User: The target is large ribosomal subunit protein eL18 from unclassified Candidatus Altiarchaeales.

Target sequence: MPRTHEYEDPTRLRLIEELKEAARKNNAKIWRAIAKELSRSRKNRCSVNIWKINRYTSKGDVVVVPGKLLGDGTLDHKVEIAAFRFTESAKKKIEAAGGCVRTIPELVKKNPKGSNVIIMG

Starting binder sequence: DDRMYKEALSEMTPPDRRLLIRLRRLYERAVERDDPESKERARILKRMMFYLLNKYGFGGFII

Structure prediction before any mutation:
Amino acid sequence: MPRTHEYEDPTRLRLIEELKEAARKNNAKIWRAIAKELSRSRKNRCSVNIWKINRYTSKGDVVVVPGKLLGDGTLDHKVEIAAFRFTESAKKKIEAAGGCVRTIPELVKKNPKGSNVIIMG
Amino acid sequence: DDRMYKEALSEMTPPDRRLLIRLRRLYERAVERDDPESKERARILKRMMFYLLNKYGFGGFII
């Protein structure tokens, strides 16, 4: 596929608009903050590895990564995680620990105010 | 990186900003240990940070 100076990802752009609306509708700045992070250029968007999830979360915590979740490290407890993208190894490690993988829109629908959500960047 | 954390701090009153900074430091120390007391402290500190962030509409704990 040819590259232009800019690659427009319709899924990312739709998500950004959806998050901005959710933030306004629910008075929830968390979704605006996530939309802002997703709006950055590709090289400036966050990447988080499994080891950071493991270190900073406890069993049953809910996490959102406004970027890519990578599979480096081990996960020893169940967590619910939403991210813009997951590597296959990250998905497998989350599920093996008893947790679940969600899209960011699914998390917004489940928890519109974003209460008690850990933002990992 | 700490961009979202700094954004949250910038929206808080000075007392709340100082409190969040202190709570985050205590939380980071608590998560370094695996004993039951430290795990309970981490849980309590996390709830305190959620309360403070929710007051400003953030809803979430930023790491």

Expert: All structures and binding effects discussed here are computed predictions, not measurements.

User: What does Arg3Gln/Phe58Leu do to the binder?

Expert: Binder Arg3 lies against the like-charged target Arg40, and binder Phe58 against target Lys29. Predicted binding is about the same, so the starting design remains the running best. Gln3 only grazes target Lys36, while Leu58 keeps the lysine contact, which apparently needs no aromatic ring.

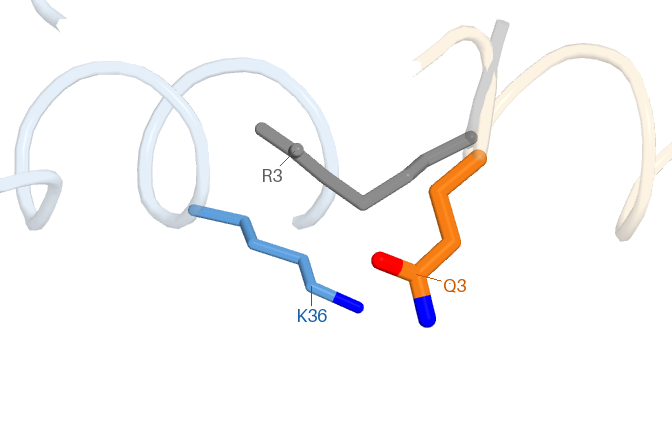
Arg3Gln near target Lys36, with the old binder overlaid on the new pose (old side chain gray, new orange, target blue). Only one of the repeated predictions is pictured each time, with dashes for its possible hydrogen bonds; a bond that most other predictions lack is treated as absent in the text.

User: What about Arg3Phe/Glu7Gln/Lys46Glu/Phe50Glu?

Expert: Arg3 touches target Arg40, and Glu7 forms a salt bridge with target Lys36. Lys46 bonds to target Ser58 and Asp61, and Phe50 covers target Asn116, Val117 and Ile118. Predicted binding is weaker, and the mutant cannot be placed reliably. Acids facing an aspartate and a largely nonpolar patch could both be costly.

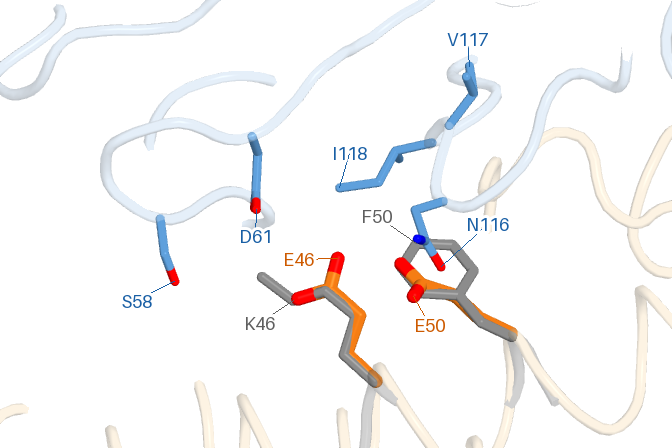
Lys46Glu/Phe50Glu overlaid on the earlier pose, with target Ser58, Asp61 and Asn116 to Ile118.

User: And Glu11Gln/Glu32Asp?

Expert: Glu11 pairs with target Lys29, while Glu32 hardly reaches target Arg55. Predicted binding is essentially unchanged. Gln11 hydrogen-bonds to the same lysine, perhaps making up for the salt bridge, and Asp32 stays peripheral.

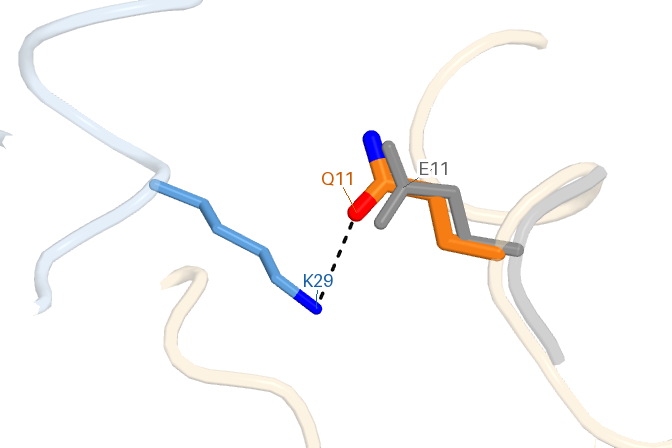
Glu11Gln beside target Lys29.

User: How does Tyr56Arg/Ile63Thr fare?

Expert: Binder Tyr56 bonds through its backbone to target Lys29. Ile63 rests on target Tyr56 and Met120 and makes backbone hydrogen bonds with target Ile119 and Gly121. This mutant has weaker predicted binding. Its placement is too uncertain for contacts to explain why, and neither mutation can be blamed alone.

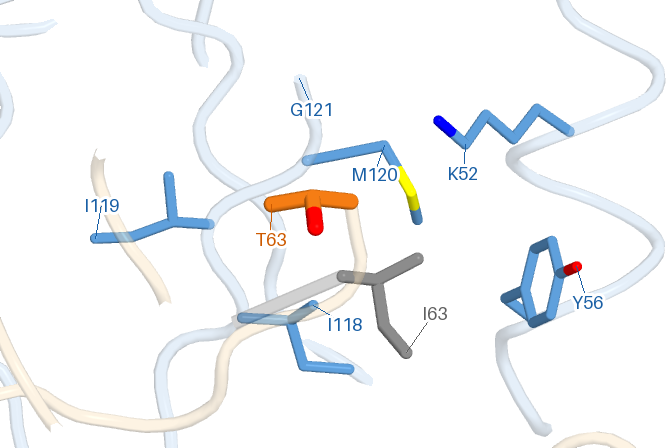
Ile63Thr with target Lys52, Tyr56 and Ile118 to Gly121.

User: What happens with Glu7Tyr/Tyr27Phe?

Expert: Glu7 pairs with target Lys36, and Tyr27 hydrogen-bonds to the backbone of target Tyr56. Predicted binding is stronger, making this the running best. Phe27 now packs against that tyrosine, while Tyr7 only brushes target Lys29 and Lys36. Nonpolar packing may suit position 27 better than the hydroxyl's bond, though the two mutations are not separated.

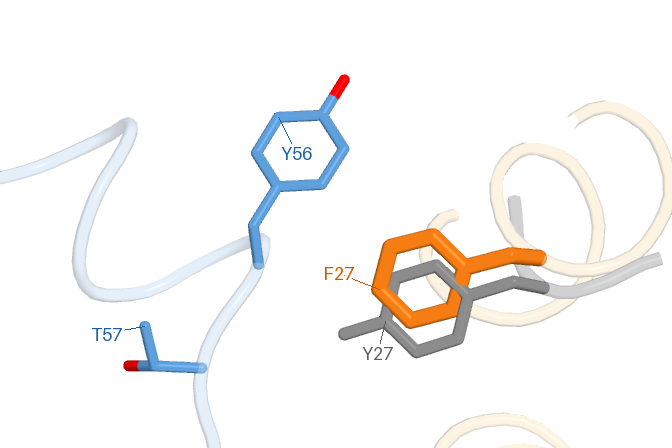
Tyr27Phe beside target Tyr56 and Thr57.

User: What does Tyr56Lys/Gly60Val do from there?

Expert: Binder Tyr56 has its backbone bond to target Lys29, and Gly60 skims target Gly114, Asn116 and Val117. Predicted binding holds level, so the running best stands. Lys56 loses the bond. Val60 pairs with the backbone of target Val117 and Ile119, but binder Gly59 and Phe61 give up backbone bonds, suggesting an even trade.

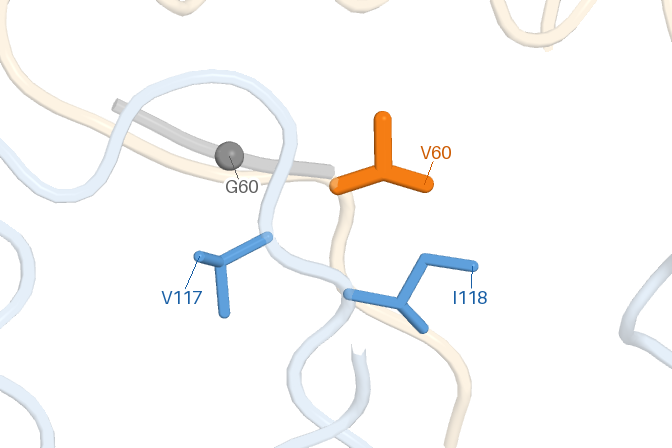
Gly60Val near target Val117 and Ile118, with the old binder overlaid on the new pose.

User: And Glu37Ala/Phe58Tyr/Phe61Ile/Ile63Leu?

Expert: Binder Glu37 has no lasting contact, while Phe58, Phe61 and Ile63 touch target Lys29, Ile118 and Tyr56, respectively. Little changes in predicted binding. Ala37 stays clear, Tyr58 keeps the lysine contact, and the tail's backbone bonds persist. Ile61 loses its packing as Leu63 adds target Ile118 and Met120, changes that may cancel.

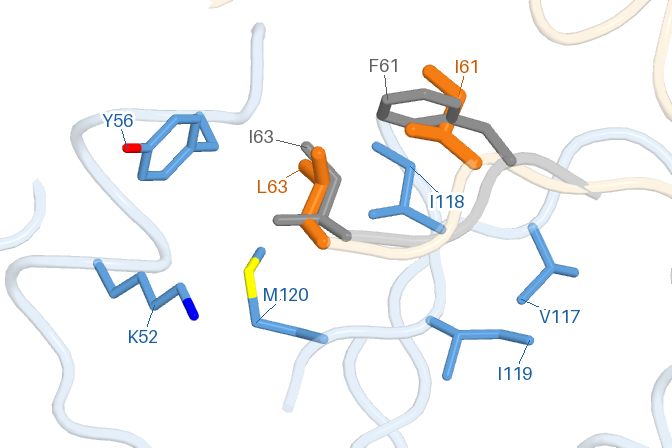
Phe61Ile/Ile63Leu with target Lys52, Tyr56 and Val117 to Met120.

User: What about Glu11Ser/Phe61Asp?

Expert: Glu11 forms a salt bridge with target Lys29. Phe61 lies on target Ile118 and pairs with the backbone of target Val117 and Ile119. Predicted binding comes out weaker. Ser11 scarcely reaches the lysine, and although Asp61 keeps its position's contacts, binder Phe50 leaves target Val117 and Ile118. Both the lost bridge and a charge beside nonpolar residues may contribute.

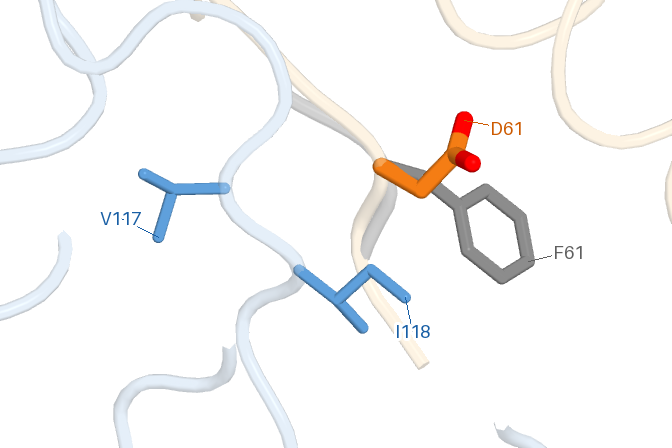
Phe61Asp beside target Val117 and Ile118.

User: How does Phe50Gln/Phe58Ile compare?

Expert: Phe50 spans target Asn116, Val117 and Ile118, and Phe58 leans on target Lys29. The result is weaker predicted binding. Ile58 still meets the lysine, but Gln50 retains only target Asn116. Losing hydrophobic cover over the target's strand is a plausible cause.

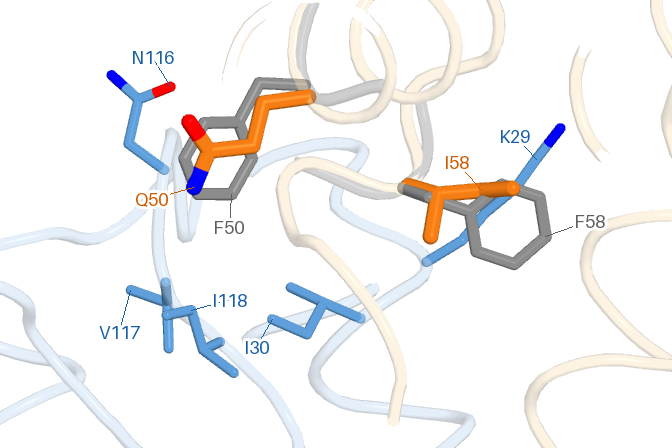
Phe50Gln/Phe58Ile with target Lys29, Ile30 and Asn116 to Ile118.

User: And Arg3Lys/Val31Gly?

Expert: In the running best, Arg3 pairs with target Glu37 beside target Arg40, and Val31 packs against target Tyr56. Predicted binding is weaker here. Lys3 loses the salt bridge but remains near the like charge. Gly31 bonds through its backbone to target Arg55 but has no side chain to cover the tyrosine. Either loss could matter, and glycine may also loosen the helix.

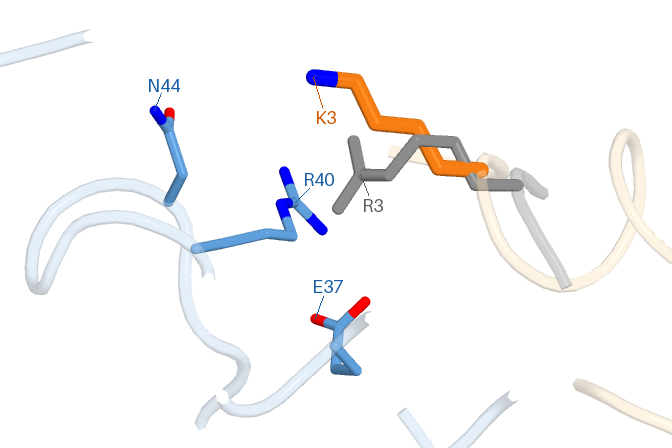
Arg3Lys with target Glu37, Arg40 and Asn44.

User: What does Phe58Trp/Phe61Ile do?

Expert: Phe58 touches target Lys29, and Phe61 sits on target Ile118 while pairing with that strand. Predicted binding becomes stronger, and both mutations enter the running best. Trp58 reaches target Lys29, Ile30, Ala33 and Ile119, while Ile61 preserves its position's contacts. The larger ring probably helps by spanning the target's helix and strand, although its effect is not isolated.

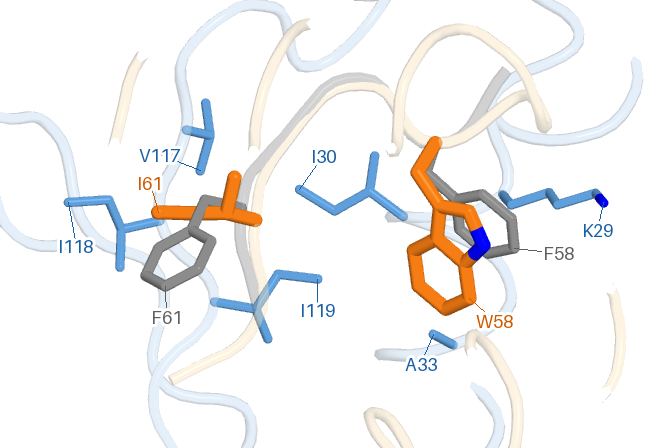
Phe58Trp/Phe61Ile with target Lys29, Ile30, Ala33 and Val117 to Ile119.

User: What about Arg43Glu/Ile63Leu?

Expert: Arg43 grazes target Ser58, and Ile63 rests on target Tyr56 and Ile118. Predicted binding stays much the same. Glu43 hydrogen-bonds to the serine but sits near the like-charged target Asp61, and binder Lys46 loses its own serine bond. Leu63 keeps the isoleucine contact but not the tyrosine. Gains and losses seem to balance.

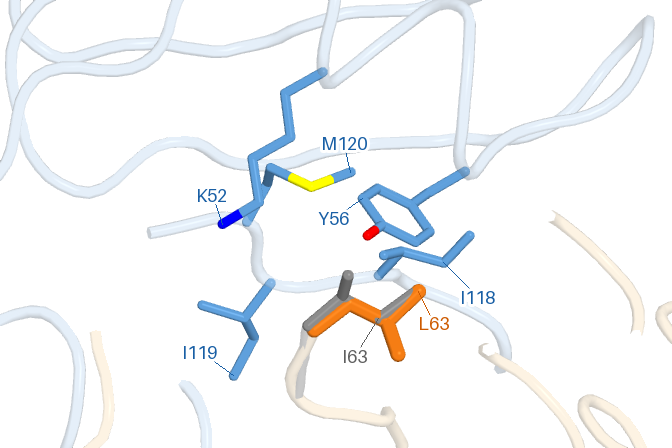
Ile63Leu with target Lys52, Tyr56 and Ile118 to Met120.

User: And Tyr7Glu/Ile63Leu?

Expert: Tyr7 has no persistent partner, and Ile63 lies on target Tyr56 and Ile118. There is no clear shift in predicted binding, so neither mutation is kept. Leu63 reproduces those contacts, and Glu7 forms salt bridges with target Arg32 and Lys36. Such bridges may add little because water competes for the charges.

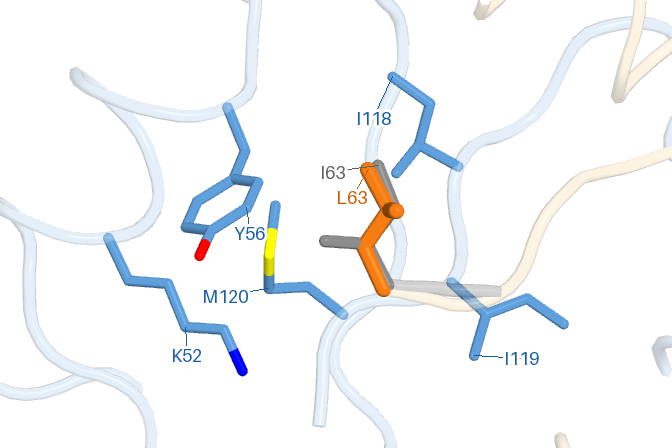
Ile63Leu among target Lys52, Tyr56, Ile118, Ile119 and Met120.

User: How does Gly57Ala/Ile62Lys fare?

Expert: Gly57 shares a backbone hydrogen bond with target Lys29, and Ile62 just reaches target Ile119. Predicted binding turns weaker. Ala57 keeps the bond and adds target Asn27, and Lys62 packs against target Ile119, but binder Trp58 slips off target Ile30. The loop may need glycine's flexibility, or the new charge may suit its nonpolar neighbor poorly.

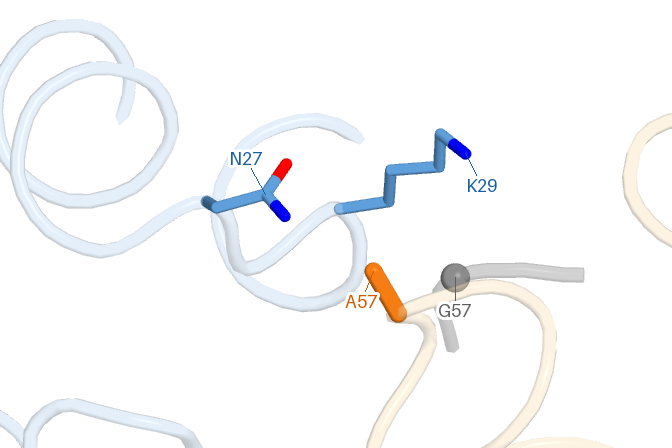
Gly57Ala beside target Asn27 and Lys29.

User: What happens with Gly59Leu/Ile61Tyr?

Expert: Gly59 pairs with the backbone of target Asn116, and Ile61 with that of target Val117 and Ile119. For this mutant, predicted binding is weaker. Those bonds survive and Leu59 reaches target Lys113, but binder Gly57 loses its bond to target Lys29 and binder Phe50 leaves target Asn116. The added bulk may displace neighboring parts of the binder.

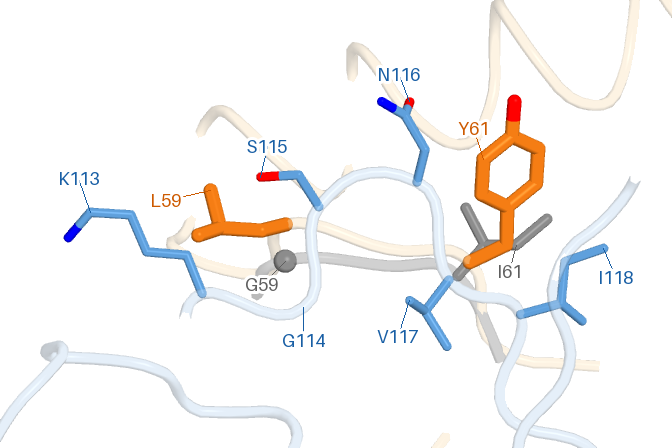
Gly59Leu/Ile61Tyr along target Lys113 to Ile118.

User: And Asp1Ser/Gly59Asn?

Expert: Asp1 has no stable contact, and Gly59 has its backbone bond to target Asn116. Stronger predicted binding makes this the running best. Ser1 remains free, while Asn59 keeps the bond and adds one to the backbone of target Lys113. A small polar side chain plausibly suits this target loop, though Ser1 could contribute indirectly.

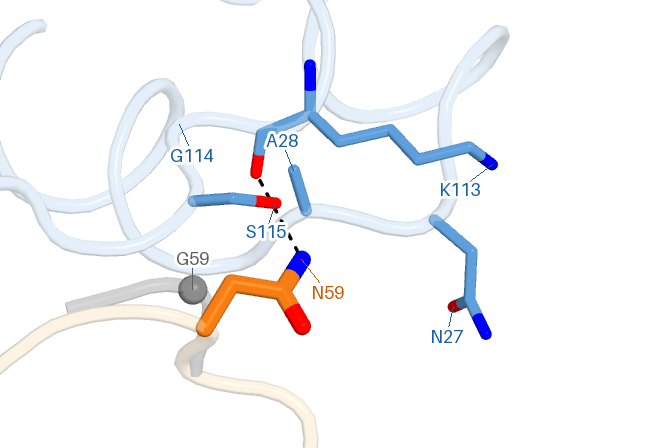
Gly59Asn with target Asn27, Ala28 and Lys113 to Ser115.

User: What about Arg3Trp/Tyr7Glu/Arg47Asp/Ile63Ser?

Expert: Arg3 lies against target Arg40, while Tyr7 and Arg47 lack steady partners. Ile63 packs against target Tyr56, Ile118 and Met120 and bonds to the backbone of target Ile119 and Gly121. Predicted binding is stronger, and all four mutations join the running best.

Trp3 lies across target Ala33, Lys36 and Glu37, hydrogen-bonding to the last. Glu7 and Ser63 make only glancing contact, and Asp47 none that lasts. The tail shifts, with binder Ile62 taking over Ile63's contacts and binder Asn59 moving to target Ile30 and Gly114. Replacing charge repulsion with packing at position 3 may help while the shift compensates for the lost isoleucine, but no single mutation can be credited.

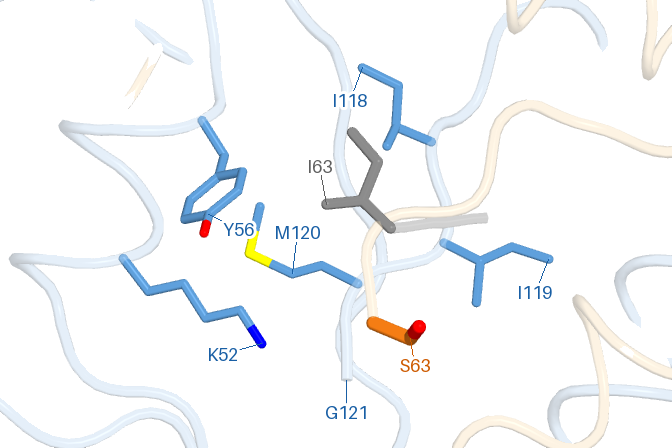
Ile63Ser with target Lys52, Tyr56 and Ile118 to Gly121.

User: What does Ile62Val/Ser63Leu do?

Expert: Ile62 now covers target Tyr56, Ile118 and Met120, and Ser63 brushes target Lys52 and Gly121. Predicted binding is weaker than for the running best. Leu63 takes over the hydrophobic patch, leaving Val62 on target Ile119, and binder Asn59 loses target Ile30 and Gly114. The tail seems to slide back to its earlier alignment, which may suit this design less.

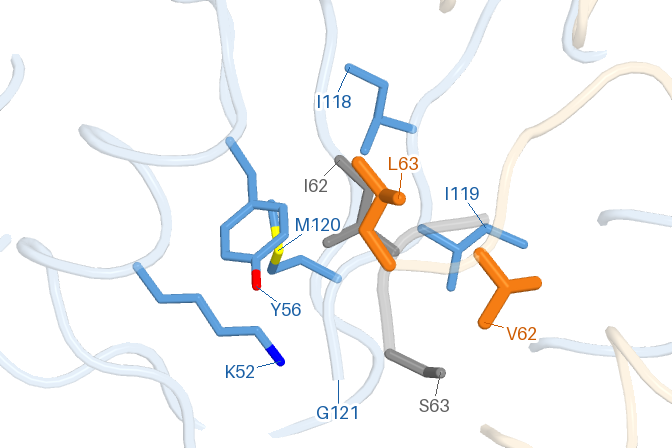
Ile62Val/Ser63Leu with target Lys52, Tyr56 and Ile118 to Gly121.

User: And Glu28Asp/Arg43Glu?

Expert: Glu28 touches and hydrogen-bonds to target Tyr56, and Arg43 hardly meets target Ser58. This pair gives stronger predicted binding and becomes the running best. Asp28 largely withdraws from the tyrosine, and Glu43 hydrogen-bonds to the serine. Elsewhere, binder Trp3 reaches target Arg40 and binder Glu7 pairs with target Lys36. Arg43Glu made the same bond alongside Ile63Leu without a gain, so the contacts do not fully explain this result.

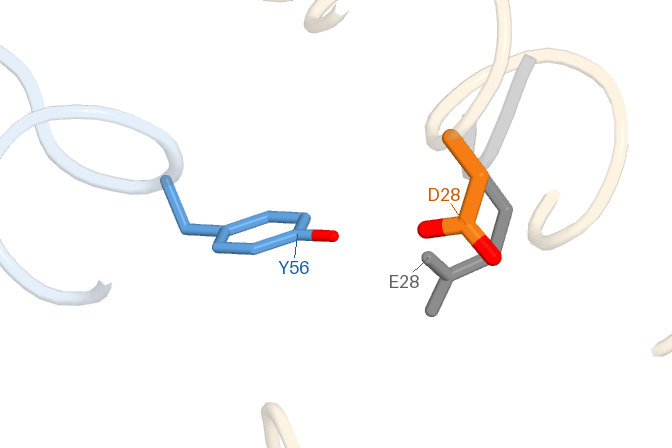
Glu28Asp beside target Tyr56.

User: Which design is best overall?

Expert: That mutant is, with far stronger predicted binding than the start and a confidently modelled interface. It carries Asp1Ser/Arg3Trp/Tyr27Phe/Glu28Asp/Arg43Glu/Arg47Asp/Phe58Trp/Gly59Asn/Phe61Ile/Ile63Ser, with position 7 back to glutamate.

Final sequence: SDWMYKEALSEMTPPDRRLLIRLRRLFDRAVERDDPESKERAEILKDMMFYLLNKYGWNGIIS

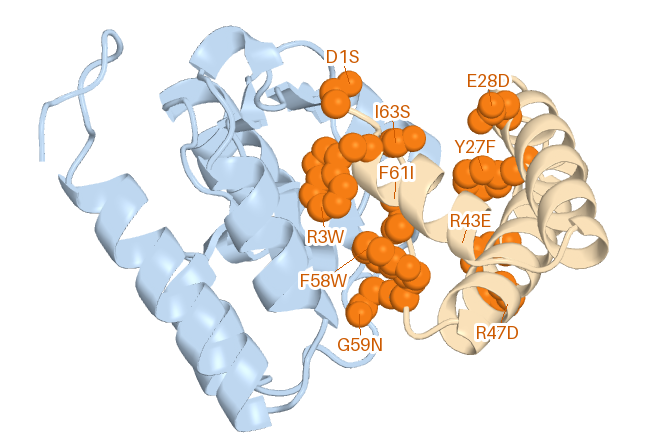
The final complex, with the target pale blue, the binder pale orange and side chains that differ from the start as orange spheres.

User: What does this target want from a binder?

Expert: The predictions favor a tail that pairs with the backbone of target Ile119 and Gly121 and sets a hydrophobic side chain, here Ile62, on target Tyr56, Ile118 and Met120. Binder Phe27 and Val31 add nonpolar cover on that tyrosine, as binder Phe50 does on the strand. Large aromatics at binder positions 3 and 58 suit the helix around target Ala33, and binder Asn59 offers hydrogen bonds to the target's backbone.

Around this core, binder Glu7, Glu11 and Lys46 complement target Lys36, Lys29 and Asp61, although extra salt bridges do not reliably strengthen predicted binding. Since mutations come in groups, each preference is an inference. The predictions disfavor mutants that make binder position 50 polar, put an acid at 46 or 61, reduce 31 to glycine, or alter the tail with Gly57Ala/Ile62Lys, Gly59Leu/Ile61Tyr or Ile62Val/Ser63Leu.